Shaping a minibinder for an M15C peptidase domain

The surface this binder covers runs from a serine-rich helix tip, across strands bearing valine, isoleucine and tyrosine, to loops that display tryptophans. Charged residues line its edges. It belongs to a peptidase M15C domain-containing protein from a marine sediment metagenome.

Target: MYAYGTSSSAKLLTAHHELQETFELALSWQIYDIVIIYGWRGEEIQNQAFLDGNSTKEWPDSKHNILGPDGKPLSDAVDYGPWCYVPKLGKMGIPWDDTHAFAVIGGILLAASMQLGHEATYGGDWDMDGLTTDQTLMDWGHFERMT

Starting binder, 94 residues: DDDEARRRRKIIRELRYRILNLIFDALDNPRDPADAVADILDFAERNGVDLEDVLELAERQAAMLIPDDNADIEREIVRAFREEVRARERRRRR

Structure prediction before any mutation:
Amino acid sequence: MYAYGTSSSAKLLTAHHELQETFELALSWQIYDIVIIYGWRGEEIQNQAFLDGNSTKEWPDSKHNILGPDGKPLSDAVDYGPWCYVPKLGKMGIPWDDTHAFAVIGGILLAASMQLGHEATYGGDWDMDGLTTDQTLMDWGHFERMT
Amino acid sequence: DDDEARRRRKIIRELRYRILNLIFDALDNPRDPADAVADILDFAERNGVDLEDVLELAERQAAMLIPDDNADIEREIVRAFREEVRARERRRRR
Repeated sequence: MYAYGTSSSAKLLTAHHELQETFELALSWQIYDIVIIYGWRGEEIQNQAFLDGNSTKEWPDSKHNILGPDGKPLSDAVDYGPWCYVPKLGKMGIPWDDTHAFAVIGGILLAASMQLGHEATYGGDWDMDGLTTDQTLMDWGHFERMT
Repeated sequence: DDDEARRRRKIIRELRYRILNLIFDALDNPRDPADAVADILDFAERNGVDLEDVLELAERQAAMLIPDDNADIEREIVRAFREEVRARERRRRR
């Protein structure tokens, strides 16, 4: 039975409650297991992600950088990956070569957000033809609230 | 050689992905990382990647992706990489 581990839960808690609800509902359907890669990102991590080619934004311009009115993390975006058996590794992991798995989870998240009445969109810093992958550290899923 | 450059980029990308999978597994399933580290370093050696470059990559990815609350996990992963790289360097010199 799929459940968010301690680290994924902690990262998800740094996101807007609408994203938290969406990711919890999506996982509850038990279609795919999901790991959370990033919720909120601070200045140092955000700017390193920009330098590494994993984000198109410098701090504080990313939806990952947003703070609530109390000054605490309130990310409008969550980065994620599937967690499943990866045949070439012979064990559980993120199937980085399987863009279909990432897209399926994106669709599950969109369906969950629509059911909950939350406006959101699926997007990432990679493209499906792989043209930017040699400049990026990783190709992961990105799900964000629409404002 | 464009073919060789493309092949090298795919090797580095695969290496990054294997390190990422080790990190995310450790965050939710804490266990001794030694076997996974050895597998990654075996992959690097088979493909002619400098092991000090692998250690540097692992250190950076762990710092980027492991929250401060899990600093013990970060230290354990980095230590495992550092120790195994050093052990392999000693064997190679002898």

All structures and binding changes here are computed, not measured. Mutations are always in the binder, and each design is compared with the baseline, the best design so far.

1. Is the design with Tyr17 to Val, Asp25 to Met and Asp28 to Ala a gain, a loss or neutral for binding? A large predicted loss, with no reliable pose. In the baseline, Tyr17 rests on target Trp96 and hydrogen-bonds to target Asp139, while Asp25 lies against target Trp83. Valine plausibly cannot cover the same ground as tyrosine.

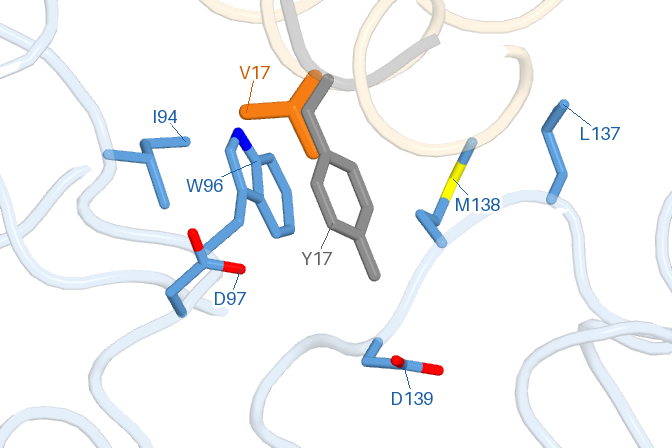
Tyr17 to Val laid onto the baseline pose near target Trp96 and Asp139, with the old side chain gray, the new one orange and target residues blue. Throughout, dashed lines are the polar contacts of just the one model drawn; a bond that most other predictions lack is treated as absent in the text.

2. With Tyr17 to Pro, Arg18 to Asp and Asn21 to Ser, does the binder hold more tightly? No, the prediction is less tightly. The pose shifts, and a salt bridge to target Lys88 passes from Glu14 to Asp18. Ser21 keeps asparagine's hydrogen bonds, but Pro17 has none to target Asp139, and Leu20 leaves target Trp96.

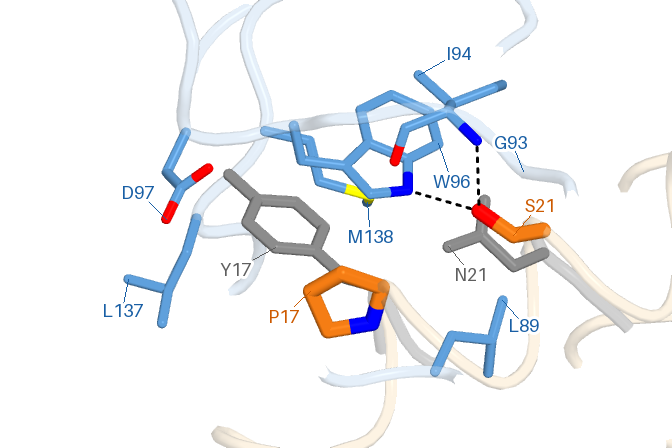
Asn21 to Ser and Tyr17 to Pro, with target Gly93, Ile94 and Trp96.

3. How do Phe24 to Trp and Leu65 to Phe affect the favourability of binding? It goes down in the model. Trp24 adds target Val35 and Trp96 to its partners, and Phe65 adds target Ile37 and Trp140. However, Arg18 and Asp25 lose their packing, so the extra bulk may disturb the fit nearby.

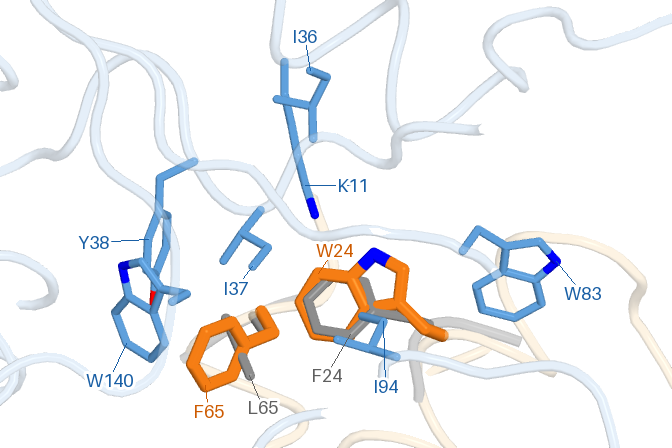
Phe24 to Trp and Leu65 to Phe, with target Ile37, Tyr38, Trp83 and Trp140.

4. Which way does binding move with Glu14 to Gln and Phe24 to Gly? Sharply downward by prediction, leaving no trustworthy pose. Glutamine lacks the charge that pairs with target Lys88, and glycine removes the ring lying on target Ile37, Trp83 and Ile94. Either could matter.

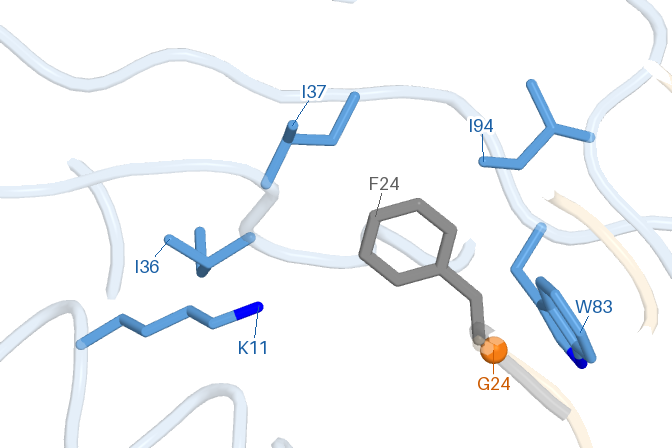
Phe24 to Gly laid onto the baseline pose, with target Ile37, Trp83 and Ile94.

5. Do Arg13 to Thr and Asn21 to Leu amount to a gain, a loss or neither? A large computed loss, with the binder's placement uncertain. Arg13 has no stable target contact, so suspicion falls on position 21. Asparagine hydrogen-bonds to target Trp96 and the backbone of target Ile94, which leucine's side chain cannot do.

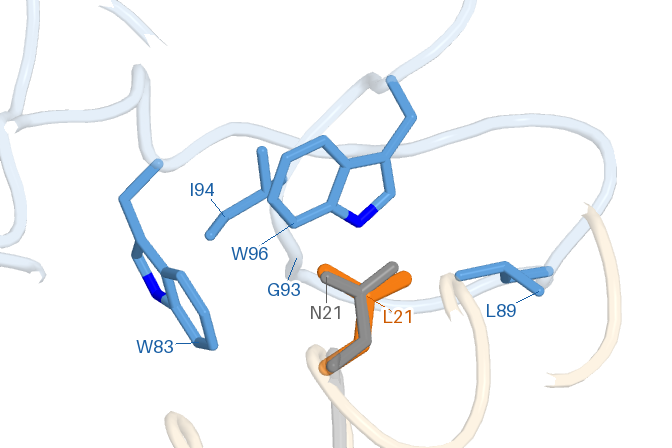
Asn21 to Leu laid onto the baseline pose, with target Gly93, Ile94 and Trp96.

6. Do Phe24 to Leu and Ala63 to His tighten binding? Yes, it is predicted to be tighter, and this becomes the baseline. Leu24 sits on target Val35 and Ile37, giving up the ring's packing on Trp83 and Ile94. His63 hydrogen-bonds to target Glu44, where alanine only grazed target Ile45. The binder's Asp28 also gains hydrogen bonds to the backbone of target Thr6 and Ser7. Either mutation could be responsible.

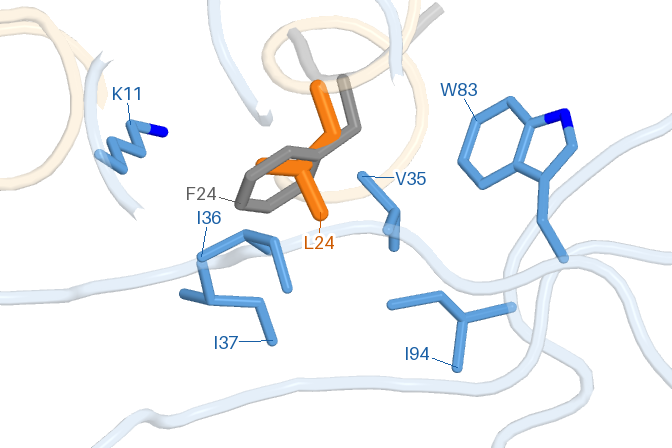
Phe24 to Leu, with target Val35, Ile37, Trp83 and Ile94.

7. What happens to the favourability of binding with Asp25 to Ala and Asp39 to Ile? The modelled value falls. Ala25 still touches target Trp83, but Asp28 loses its bond to target Thr6. Ile39 also removes a negative charge near target Lys91, perhaps a useful attraction despite their scant contact.

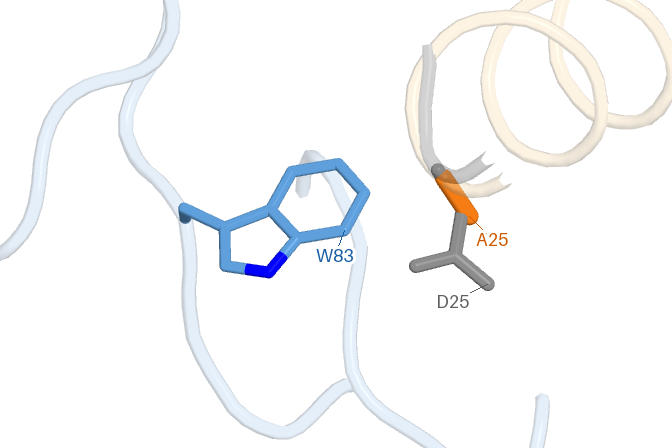
Asp25 to Ala, beside target Trp83.

8. Where do Arg18 to Gln, Leu27 to Phe and Leu65 to Val take binding? Far downward in the model. Gln18 still meets target Leu89, and Phe27 rests on target Ser7. The shorter Val65 bonds through its backbone to target Lys11 but leaves target Tyr38. Leu24 and Asp28 lose contacts too, suggesting a poorer overall fit.

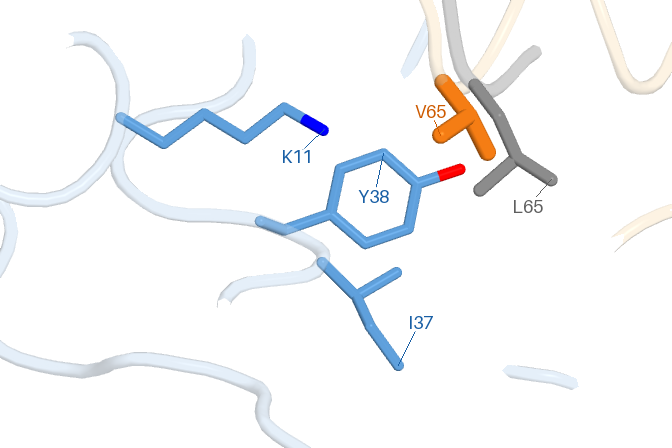
Leu65 to Val, with target Lys11, Ile37 and Tyr38.

9. Are Arg18 to Glu, Leu24 to Thr and Asp28 to His a gain, a loss or neutral? A large predicted loss. Glu18 hardly reaches target Leu89, and Thr24 loses target Ile37. His28 turns to target Trp83, abandoning aspartate's hydrogen bonds with target Thr6, Ser7 and Ser8. Backbone NH groups at a helix tip generally suit a carboxylate, so that trade is probably costly.

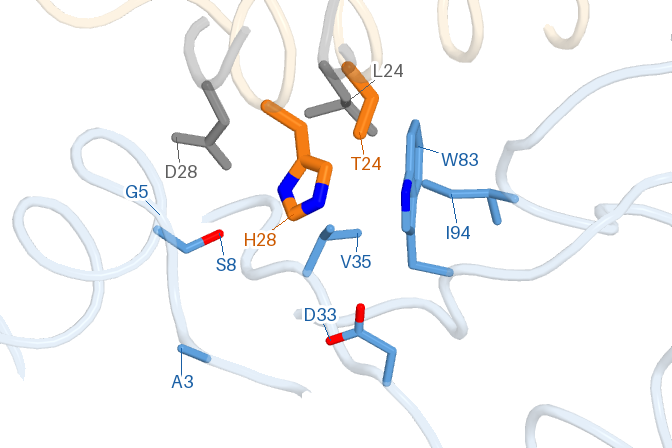
Asp28 to His and Leu24 to Thr, with target Ser8, Val35 and Trp83.

10. Does the design with Leu24 to Trp and Arg60 to Pro bind more tightly? No, far less tightly by prediction, and without a dependable pose. Proline removes Arg60's salt bridge to target Asp52 and may kink the binder's third helix. Tryptophan may crowd target Val35 and Ile37, though it allows a pose in design 3.

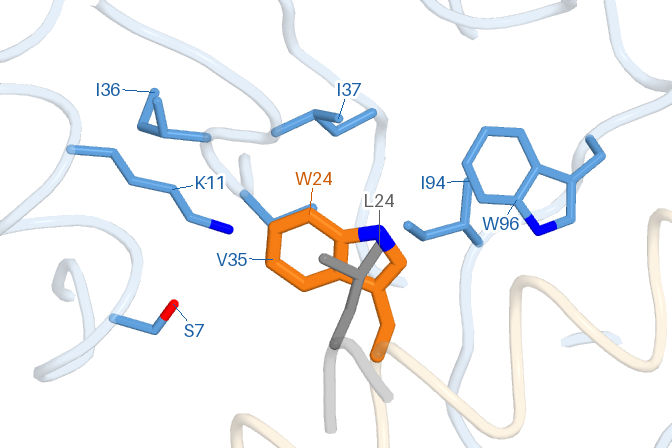
Leu24 to Trp, with target Val35, Ile37 and Ile94.

11. How does the favourability of binding respond to Asp28 to Asn, Met64 to Val and Leu65 to Val? It drops steeply in the calculation. Neutral Asn28 keeps its bonds to target Ser8 but loses those to target Thr6 and Ser7. Val64 loses target Ala49 and the backbone bond to target Tyr38, while Val65 again stops packing on that ring. Both charge and reach may be missed.

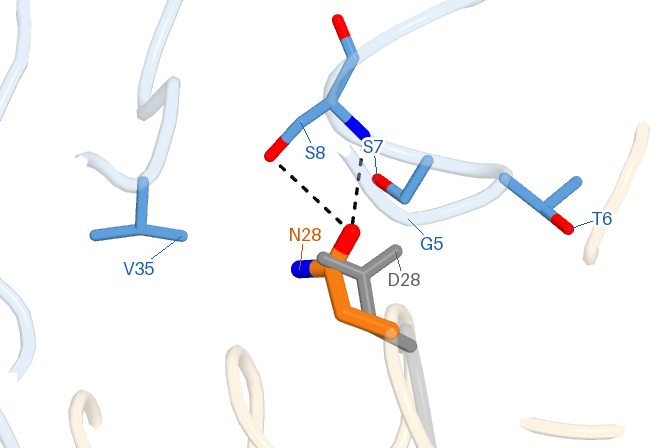
Asp28 to Asn, with target Thr6, Ser7 and Ser8.

12. Which direction does binding take with Asn29 to Tyr, Pro67 to Leu and Asn70 to Phe? Upward in the model, giving a new baseline. These loop positions previously offered little or no contact. Now Tyr29 lies on target Trp83, Leu67 on target Ala10 and Lys11, and Phe70 on target Thr6, Ser7 and Ala10. Together they probably help by burying more surface at the rim.

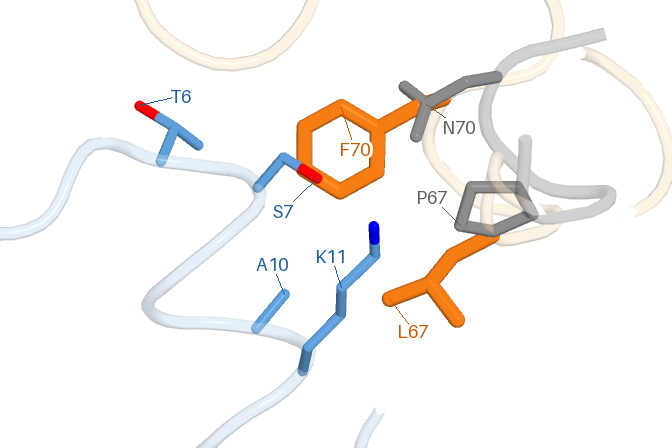
Asn70 to Phe and Pro67 to Leu, with target Thr6, Ser7, Ala10 and Lys11.

13. Do Asn21 to Tyr, Leu27 to Asn and Met64 to Leu count as a gain, a loss or neither? A large computed loss, and no convincing pose emerges. Tyrosine is probably too big for asparagine's place against target Gly93 and Ile94. The other mutations alter side chains resting on target Ser7 and Ile45, so the cause may be shared.

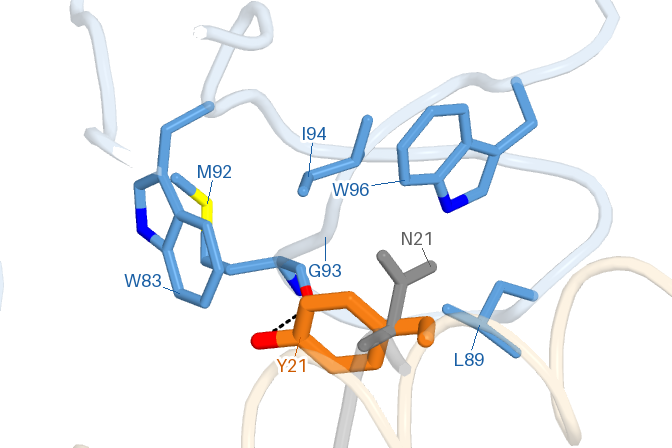
Asn21 to Tyr, with target Gly93, Ile94 and Trp96.

14. Is binding tighter with Arg13 to Gly, Asp28 to Ser and Leu67 to Trp? No, it is predicted to be much weaker. Trp67 extends its packing to target Thr14, but Ser28 loses the bonds to target Ser7 and Ser8, and Asn21 loses its bond to target Trp96. Gly13 may also loosen the binder's first helix.

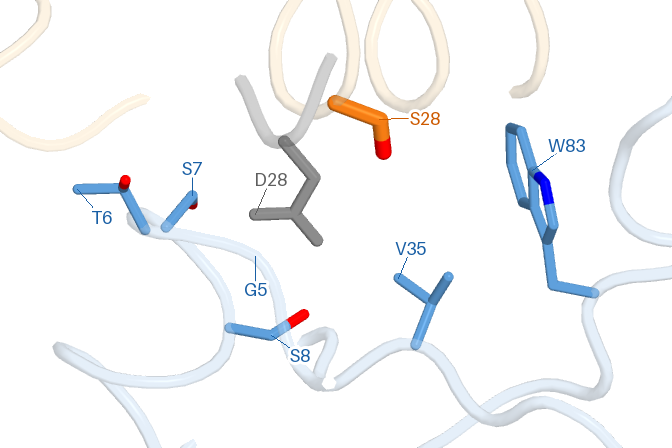
Asp28 to Ser, with target Ser7, Ser8 and Trp83.

15. What do Arg13 to Asn and Met64 to Phe do to the favourability of binding? They lower it in the model. Position 13 still has no lasting target contact. Phe64 keeps target Ile45 and Gln48 but trades Ala49 for Glu44. Flexible methionine may follow this helical surface better than a rigid ring.

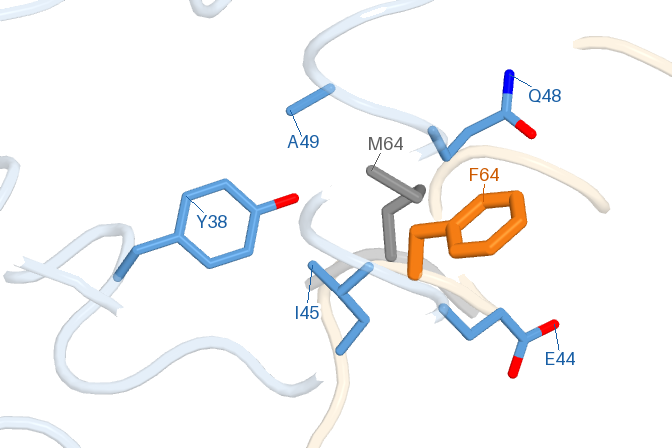
Met64 to Phe, with target Glu44, Ile45, Gln48 and Ala49.

16. Which way do Arg16 to Asp, Tyr17 to Phe and Asn21 to Ile move binding? Far downward by prediction, with the pose unresolved. Arg16 has no regular partner, and phenylalanine retains a ring suited to target Trp96. The likeliest cause is Ile21, whose side chain cannot hydrogen-bond to target Ile94 or Trp96.

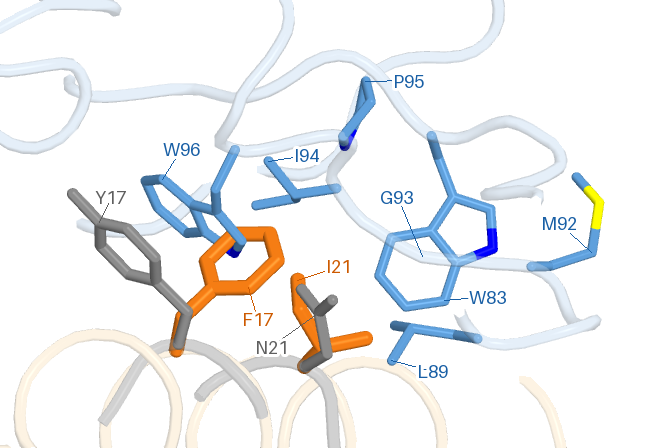
Asn21 to Ile and Tyr17 to Phe laid onto the baseline pose, with target Ile94 and Trp96.

17. Are Arg16 to Gln, Asp25 to Gly and Glu59 to Lys a gain, a loss or neutral? A predicted gain, and the baseline takes all three. Positions 16 and 59 have no steady target partner before or after, and Gly25 largely gives up target Trp83. Nearby, Tyr29 gains a hydrogen bond to target Asp33, and Asp28 packs against target Ser8. These indirect changes only partly explain the result.

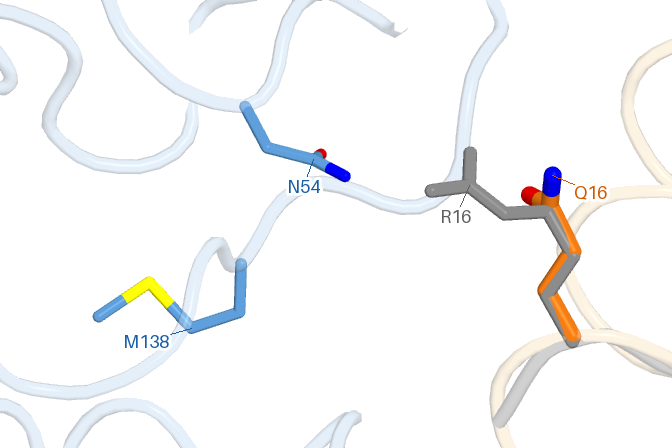
Arg16 to Gln, with target Asn54 and Met138.

18. Do Tyr17 to Trp, Leu20 to Ile and Leu27 to Val make binding tighter? No, it is predicted to be about as tight, so the baseline stands. Trp17 and Ile20 stay on target Trp96 while losing target Met138 and Trp140, respectively, and Val27 still meets target Ser7. Keeping the main packing partners may be enough.

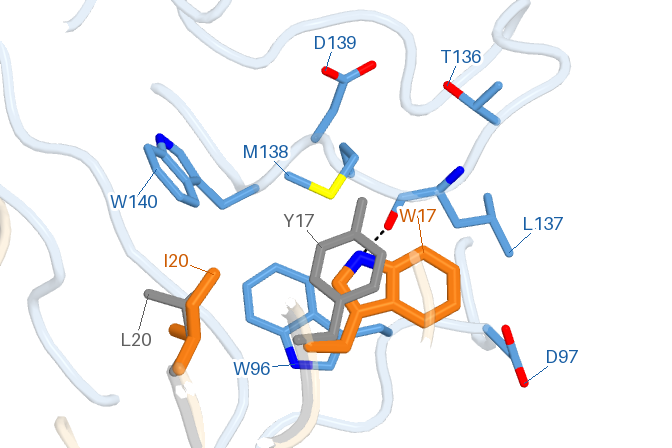
Tyr17 to Trp and Leu20 to Ile, with target Trp96, Met138 and Trp140.

The best is design 17, which carries the mutations of designs 6 and 12 along with its own. It is predicted to bind far better than the start, with a confidently modelled interface.

Final binder: DDDEARRRRKIIRELQYRILNLILGALDYPRDPADAVADILDFAERNGVDLEDVLELAKRQAHMLILDDFADIEREIVRAFREEVRARERRRRR

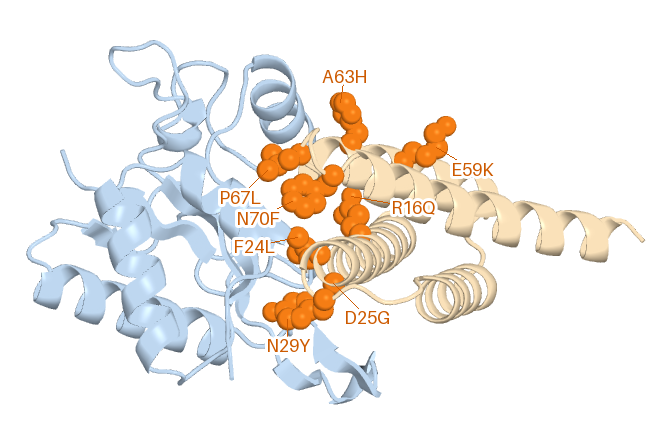
The final complex, with the target pale blue, the binder pale orange and side chains that differ from the start as orange spheres.

So what does this target want? Mutations always come in groups here, so single-position preferences are inferences. Along the binder's first helix, the predictions favor an aromatic residue at 17 and an aliphatic one at 20 on target Trp96, asparagine at 21 bonding to target Ile94 and Trp96, leucine at 24 on target Val35 and Ile37, and aspartate at 28 against the serine-rich helix tip.

On the third helix, they favor His63 beside target Glu44, Met64 along target Ile45 and Leu65 on target Tyr38. Large hydrophobic or aromatic side chains at 29, 67 and 70 cover the rim. The binder's Glu14, Asp39 and Arg60 pair with target Lys88, Lys91 and Asp52, respectively.

The predictions argue against hydrophobic or bulky residues at 21, glycine, threonine or tryptophan at 24, replacing Asp28 or Met64, valine at 65, and proline within the contacting helices.